# Mutations at the interface of a nanobody with SpoIIAA-like

The target is SpoIIAA-like, from Kordiimonas.

Target sequence: MAIDLTWMDDCVEVHVDGDFPNQMVAMNKAITGDPRHKKISRMLINALDADHFYADDHLVGTMAEMDVMAYDGAPRMRLAVVTDNPKMAGIVQTYAAHYESLKPGAVVSKVFDNLAEARVWLRT

Starting nanobody, numbered sequentially along the chain: QVQLQESGGGSVQAGGSLKLSCAASGRVSIGDGVGWFRQAPGQDREFVATILRRDSTFYADSVKGRFTISRDNAKNTGYLQMNSLKPEDTAVYYCAAVDLEYRGPFASFEYWGQGTQVTVSS

A model of the two together, with the target as the first chain:
């Protein structure tokens, strides 16, 4: 299943409607295949329709380290994650903490339970 | 064609040791990162360990102190040394390799092996 992406300038909006781990692989591949991906500085992950979340805290740390390794020379990122699931919110908080410890200030992230608020925040 | 191939699985008594290997071939490299995951019947796939560029390592709490991840970049091969094995370590073990072309949050392992069975009897 192809992941649902919407592109606007330096922002990509990702709609997640299945398993978090599997859909992140699909997201990675879809974004890498688009020539706009090197200019991304804003991302929204709409996880309101996601139906399964699992990530070990140490796996989340691995993801953060991989992202730091890949972001060398890239613009700072604003990341909004929209979810009403406490498990997903916890994953984002763990990820953000690991990333901050590795490269302070490189990614500014926030969790929302409302898509409209997330979109407003990404523009500021 | 298989790009990651696990080997070294088998049966062992509790307290025993096994060493798993993950040989990468073709376009796949383990140099930016290789990890191990496992899945027991009826359970979700569980993170076990990863080793990334510059030898940063991460381990699940359930295996910390008993398992050691390593790699040989010249052979393009990752390893998982499993000591003090317990019956709850019984699972199919999968290796995975990272692709760092993705530039965004939540990077994932893109390449996966087919798995090798580890069985620990009491």
């Amino acid at each position: 299943m192809a992941i649902d992406l919407t592109w606007m300038d330096d922002c990509v909006e990702v709609h997640v409607d299945g398993d978090f781990p599997n859909q992140m692989v699909a997201m990675n591949k879809a974004i890498t295949g688009d020539p706009r991906h090197k200019k991304i500085s804003r991302m929204l992950i709409n996880a309101l329709d996601a139906d399964h979340f699992y990530a070990d805290d140490h796996l989340v740390g691995t993801m953060a380290e991989m992202d730091v390794m890949a972001y060398d020379g890239a613009p700072r990122m604003r990341l909004a994650v929209v979810t009403d699931n406490p498990k997903m919110a916890g994953i984002v908080q763990t990820y953000a903490a690991h990333y901050e410890s590795l490269k302070p200030g490189a990614v500014v992230s926030k969790v929302f339970d409302n898509l409209a608020e997330a979109r407003v925040w990404l523009r500021t | 064609q298989v790009q990651l191939q696990e080997s070294g699985g088998g049966s062992v008594q509790a307290g025993g040791s096994l060493k798993l290997s993950c040989a990468a071939s073709g376009r796949v490299s383990i140099g930016d990162g290789v990890g191990w995951f496992r899945q027991a019947p009826g359970q979700d796939r569980e993170f076990v360990a990863t080793i990334l560029r510059r030898d940063s390592t991460f381990y699940a709490d359930s295996v910390k102190g008993r398992f050691t991840i390593s790699r040989d970049n010249a052979k393009n091969t990752g390893y998982l040394q499993m000591n003090s094995l317990k019956p709850e370590d019984t699972a199919v073990y999968y290796c995975a390799a990272v692709d760092l072309e993705y530039r965004g949050p939540f990077a994932s392992f893109e390449y996966w092996g087919q798995g090798t069975q580890v069985t620990v009897s009491s």

All structures and outcomes here are computed predictions, untested by experiment.

## CDR2 and the CDR3 loop

The first design mutates L to Y at position 52, in CDR2, and the predicted interaction with the target is greatly weakened. Binder L52 lies against target helix residues T62, E65, M66 and M69. The variant cannot be placed reliably, so crowding by the larger ring is only a possible explanation.

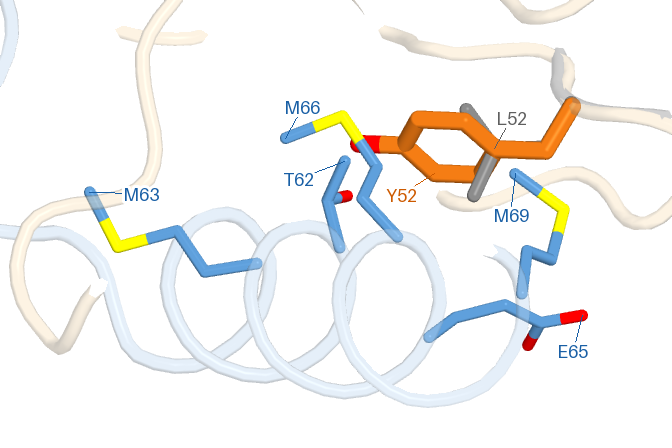
L to Y at position 52, laid onto the earlier pose, with the old side chain gray, the new one orange and target T62, M63, E65, M66 and M69 blue. Only one of the repeated predictions is pictured each time, with dashes for its possible hydrogen bonds; the discussion ignores those that don't recur across predictions.

Mutating S to D at position 108, in CDR3, has essentially no effect on predicted binding. The serine touches target V25 and forms a backbone hydrogen bond to target N28, whereas the aspartate only grazes the surface. New contacts from binder R103 and F106 may compensate. The starting design is retained.

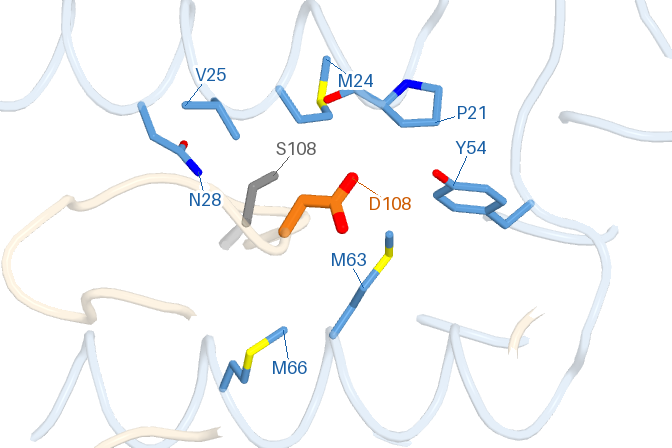
S to D at position 108, with target P21, V25, N28, Y54 and M66.

Changing Y to D at position 59, in CDR2, is expected to leave the nanobody about as able to bind. A marginal contact with target H58 becomes a backbone hydrogen bond, with no evident benefit, and the mutation is not kept.

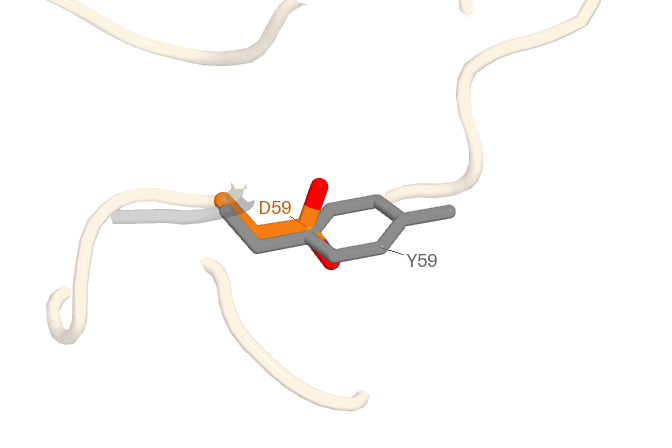
Y to D at position 59, with no target residue close enough to be drawn.

In the model, Y to F at position 102 together with F to M at position 106 makes the binder less sticky toward the target. Binder F102 keeps the tyrosine's contacts and adds target T32. Binder M106 still meets target M63 and Y95 but loses M24 and I45, suggesting a poorer fit in this hydrophobic pocket, although the two mutations are not separated.

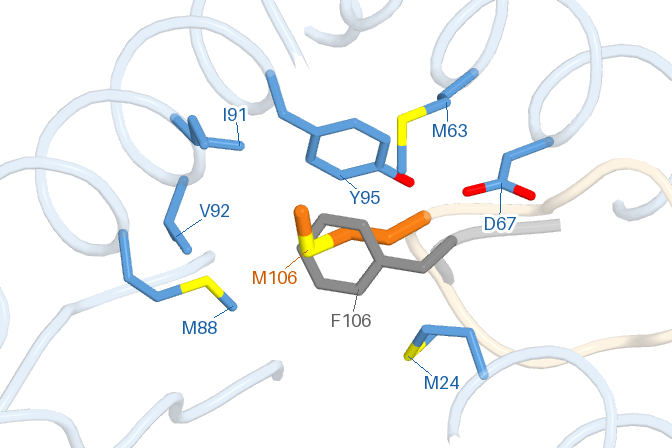
F to M at position 106, with target M24, M63, D67 and Y95.

A design combining V to T at position 98 and S to V at position 108 is predicted to bind far more loosely than the starting design. Originally, binder V98 rests on target M66 and binder S108 on target V25. With no dependable pose for the variant, contacts cannot show which change is responsible.

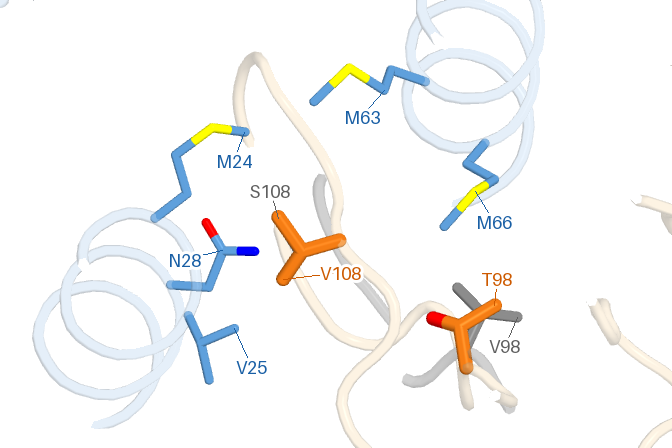
V to T at position 98 and S to V at position 108, with target V25, N28 and M66.

## CDR2 along the target helix

With L to M at position 52, the modelled interaction is greatly weakened, and the complex has no reliable arrangement. Methionine is hydrophobic and close to leucine in size, so the target surface around M66 and M69 may call for leucine's branched shape as well.

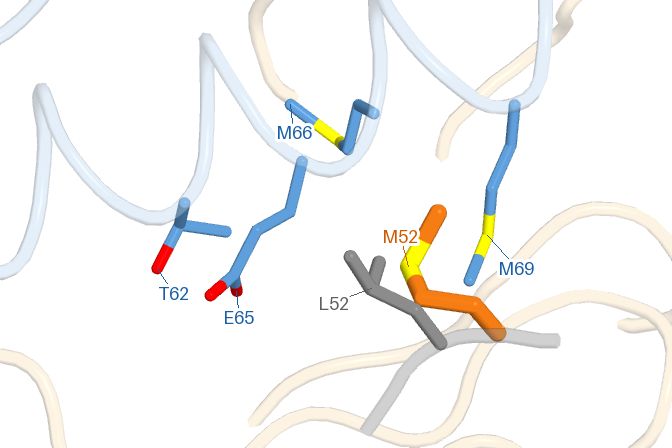
L to M at position 52, with target T62, E65, M66 and M69.

Mutating F to N at position 58 greatly improves predicted binding. The phenylalanine lies over target G61, T62 and E65, whereas the asparagine hydrogen bonds to the last two. A small amide plausibly suits their hydroxyl and carboxylate better than a nonpolar ring does. CDR3 contacts also shift, with binder Y102 leaving target I31 and bonding to target D67 and the M66 backbone. This becomes the best design so far.

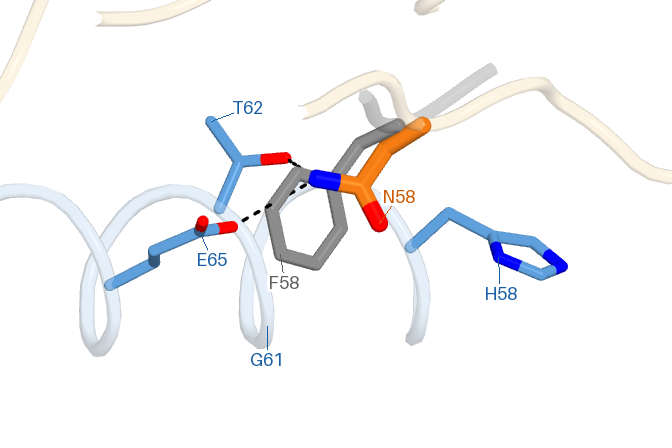
F to N at position 58, with target H58, G61, T62 and E65.

## CDR3 positions 108 and 109

Adding S to F at position 108 is expected to leave the nanobody better able to bind. In the best design so far, the serine contacts only target P21. The ring also reaches target V25 and L59, and covering this nonpolar patch appears to outweigh a lost backbone hydrogen bond from binder Y59 to target H58. The mutation is carried forward with binder N58.

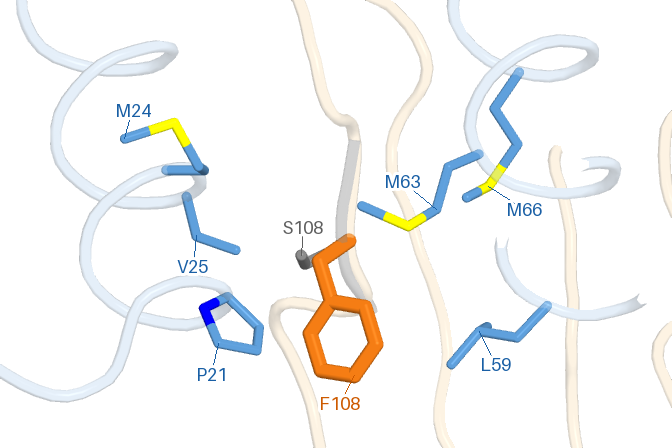
S to F at position 108, with target P21, V25, L59 and M63.

Changing F to N at position 108 renders the modelled binder less sticky. The asparagine hydrogen bonds to the backbone of target P21, and binder Y59 regains its bond, but the ring's packing against target P21, V25 and L59 is gone. Hydrogen bonds seem a poor exchange for nonpolar contact here, and binder F108 stays.

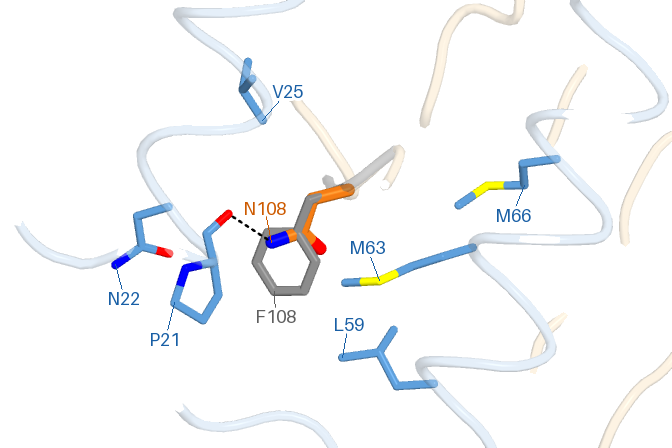
F to N at position 108, with target P21, N22, V25 and L59.

The design with F to S at position 109 is predicted to bind far more loosely than the best design so far. Binder F109 sits against target M66, and the serine variant cannot be positioned with confidence. The ring may matter for covering that methionine, for supporting the CDR3 loop, or both.

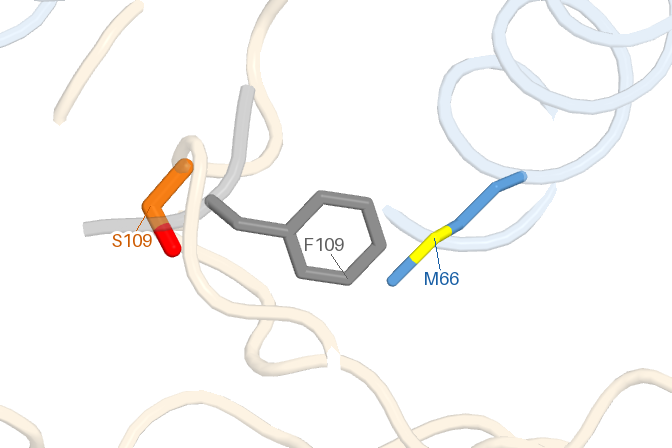
F to S at position 109, with target M66.

## CDR2 and CDR3 around target M66 and D67

With L to H at position 52, the computed interaction is greatly weakened. Histidine keeps the leucine's contacts with target E65, M66 and M69 and gains a hydrogen bond to E65, but loses T62. Several CDR3 contacts also disappear, including that of binder F106 with target F20. The polar ring appears to be a poor substitute despite its extra bond.

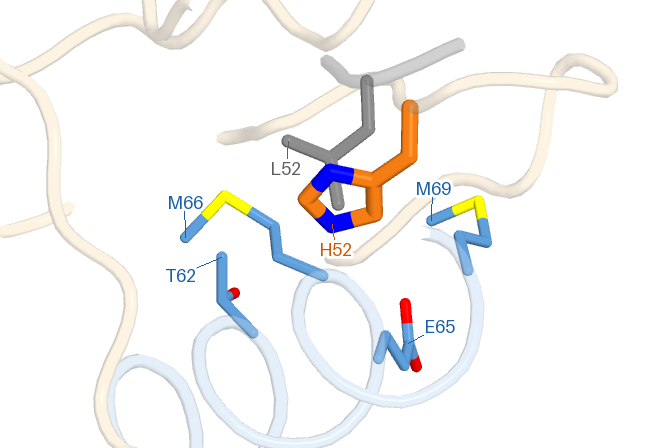
L to H at position 52, with target T62, E65, M66 and M69.

Mutating F to L at position 106 weakens predicted binding. The phenylalanine reaches target F20, M24, I45, M63, V81, V92 and Y95, of which leucine retains only M24, I45 and Y95. The backbone bond to target D67 survives, although binder Y102 loses its hydrogen bonds. As with methionine, a nonaromatic side chain seems to fill this pocket less completely.

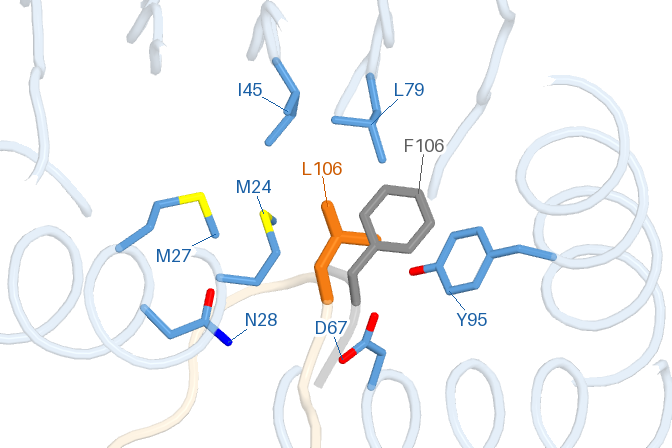
F to L at position 106, with target M24, I45, D67 and Y95.

Combining L to F at position 52 with F to R at position 108 is expected to leave the nanobody much less able to bind. No trustworthy pose emerges. One mutation enlarges the side chain against the target helix, and the other brings a charge to the nonpolar patch at target P21, V25 and L59. Either could be costly.

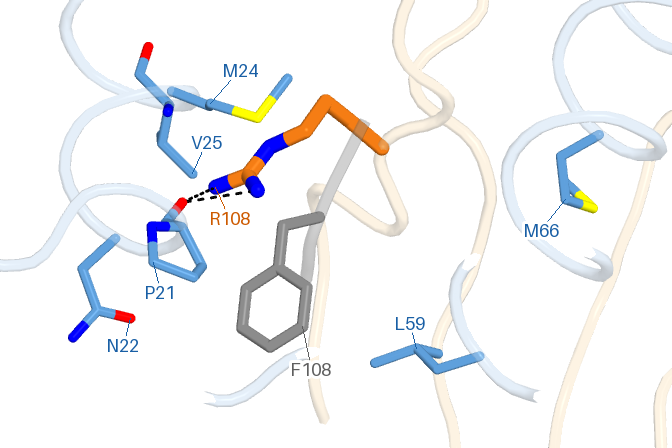
F to R at position 108, with target P21, V25, L59 and M66.

In the model, A to K at position 107 makes the binder about as sticky as before. Lysine keeps the alanine's contact with target M66 and backbone bond to target D67, and adds packing against target D67 and A70. Binder Y102 meanwhile trades those three residues for target K29 and T32, so gains and losses may cancel. The mutation is not adopted.

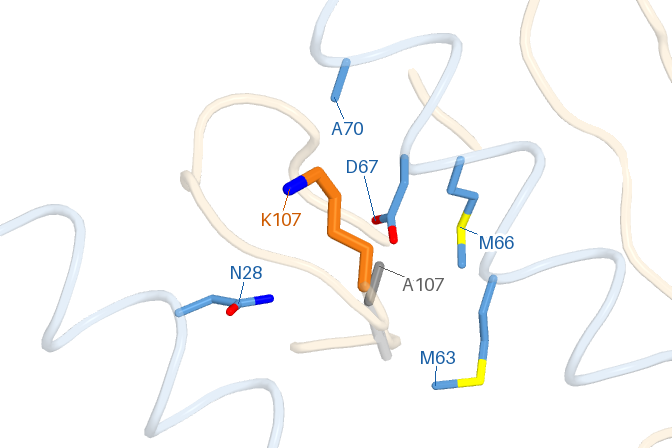
A to K at position 107, with target N28, M66, D67 and A70.

On its own, L to F at position 52 gives far looser predicted binding than the best design so far. The ring touches target T62 and M66 but loses the leucine's contacts with target E65 and M69. This mutation could therefore account for the earlier paired result, leaving the effect of arginine at binder position 108 unresolved.

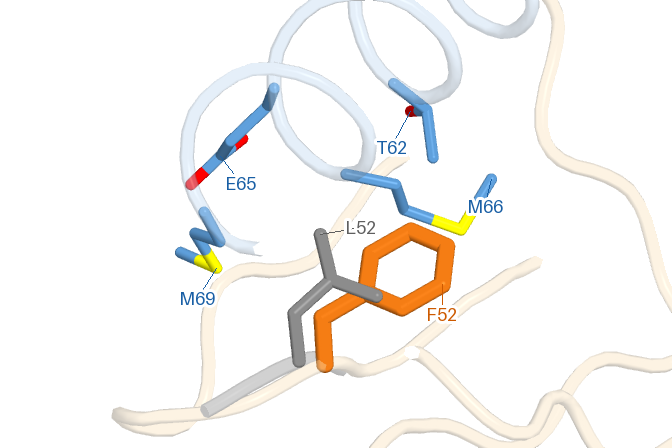
L to F at position 52, with target T62, E65, M66 and M69.

With E to K at position 101 and A to L at position 107, the predicted interaction is strengthened. Binder residue 101 only brushes target T32 in either form. Binder L107 keeps the alanine's contacts and adds packing against target N28 and D67. Elsewhere, binder R53 bonds to the target M69 backbone and binder L100 reaches target A70, while binder Y102 loses its hydrogen bonds. Neither mutation is tested alone, so the gain belongs to the pair, and both are carried forward.

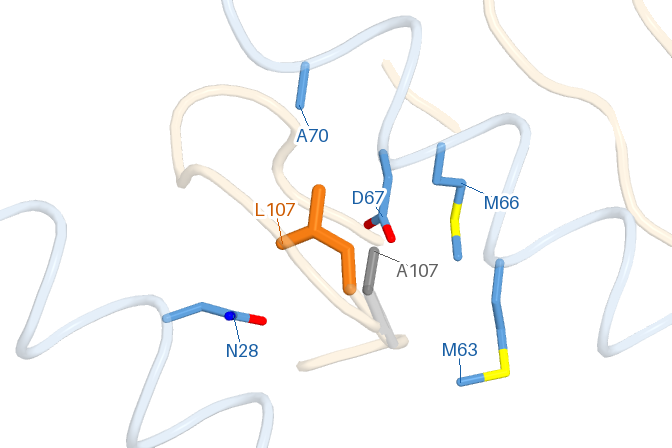
A to L at position 107, with target N28, M66, D67 and A70.

Mutating Y to H at position 59 and L to I at position 107 has no clear effect on predicted binding. Binder H59 lacks the tyrosine's backbone bond to target H58, and binder I107 loses target N28 while holding M66 and D67. The lost contacts appear dispensable in this combination, and the best design so far is unchanged.

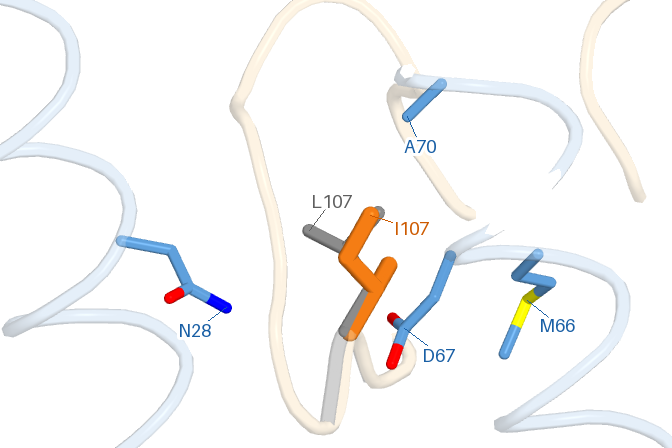
L to I at position 107, with target N28, M66, D67 and A70.

## Contacts with target L59 and T62

Pairing T to A at position 50 with F to L at position 108 is expected to leave the nanobody less able to bind. Alanine gives up the threonine's hydrogen bond and packing with target T62. Leucine keeps target P21 and M63 but falls short of L59, which the ring reaches. Either loss may contribute, and neither mutation is kept.

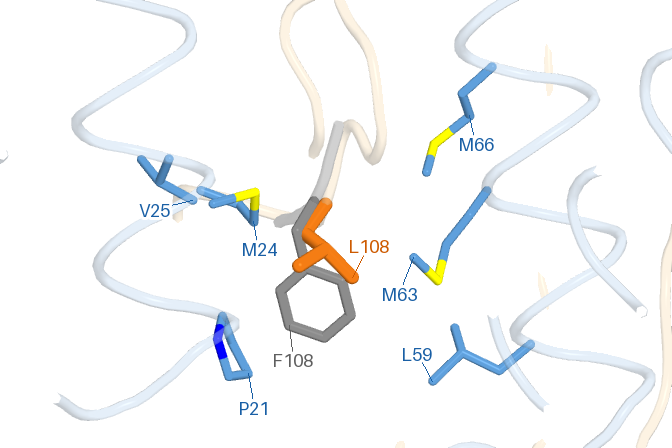
F to L at position 108, with target P21, V25, L59 and M63.

## The whole interface

The best design overall carries F to N at position 58, E to K at position 101, A to L at position 107 and S to F at position 108. It is predicted to bind far better than the starting nanobody, with a confidently modelled interface.

Final sequence: QVQLQESGGGSVQAGGSLKLSCAASGRVSIGDGVGWFRQAPGQDREFVATILRRDSTNYADSVKGRFTISRDNAKNTGYLQMNSLKPEDTAVYYCAAVDLKYRGPFLFFEYWGQGTQVTVSS

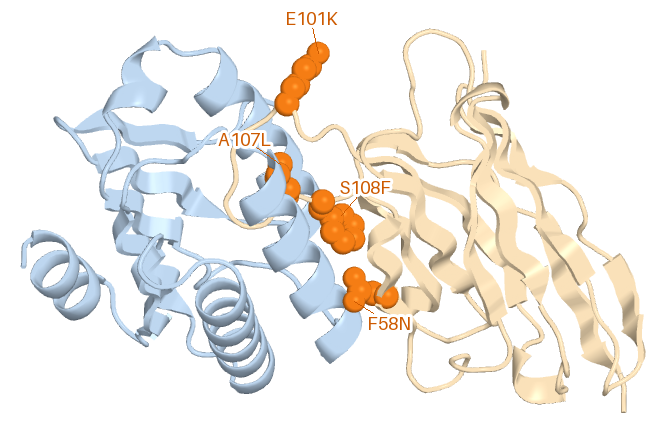
The final complex, with the target pale blue, the binder pale orange and side chains that differ from the start as orange spheres.

The predictions favor large hydrophobic side chains in CDR3. Binder F106 occupies the pocket lined by target F20, M24, I45, M63, V81 and Y95, binder F108 covers target P21, L59 and M63, and binder F109 rests on target M66. Binder position 107 keeps its backbone bond to target D67 with every side chain tried, and leucine there is favored in combination with binder K101.

In CDR2, the predictions favor asparagine at position 58 to hydrogen bond with target T62 and E65, and leucine at position 52 against target M66 and M69. Binder T50 and V98 may also be worth preserving, although that evidence comes only from paired mutations.

The changes predicted to be worth avoiding in the binder are a ring or methionine at position 52, loss of the aromatic side chain at 106, 108 or 109, and a return to phenylalanine at 58. In these models, new hydrogen bonds help where the target presents polar side chains and the surrounding fit is preserved, but they do not appear to repay the loss of well-fitted hydrophobic packing.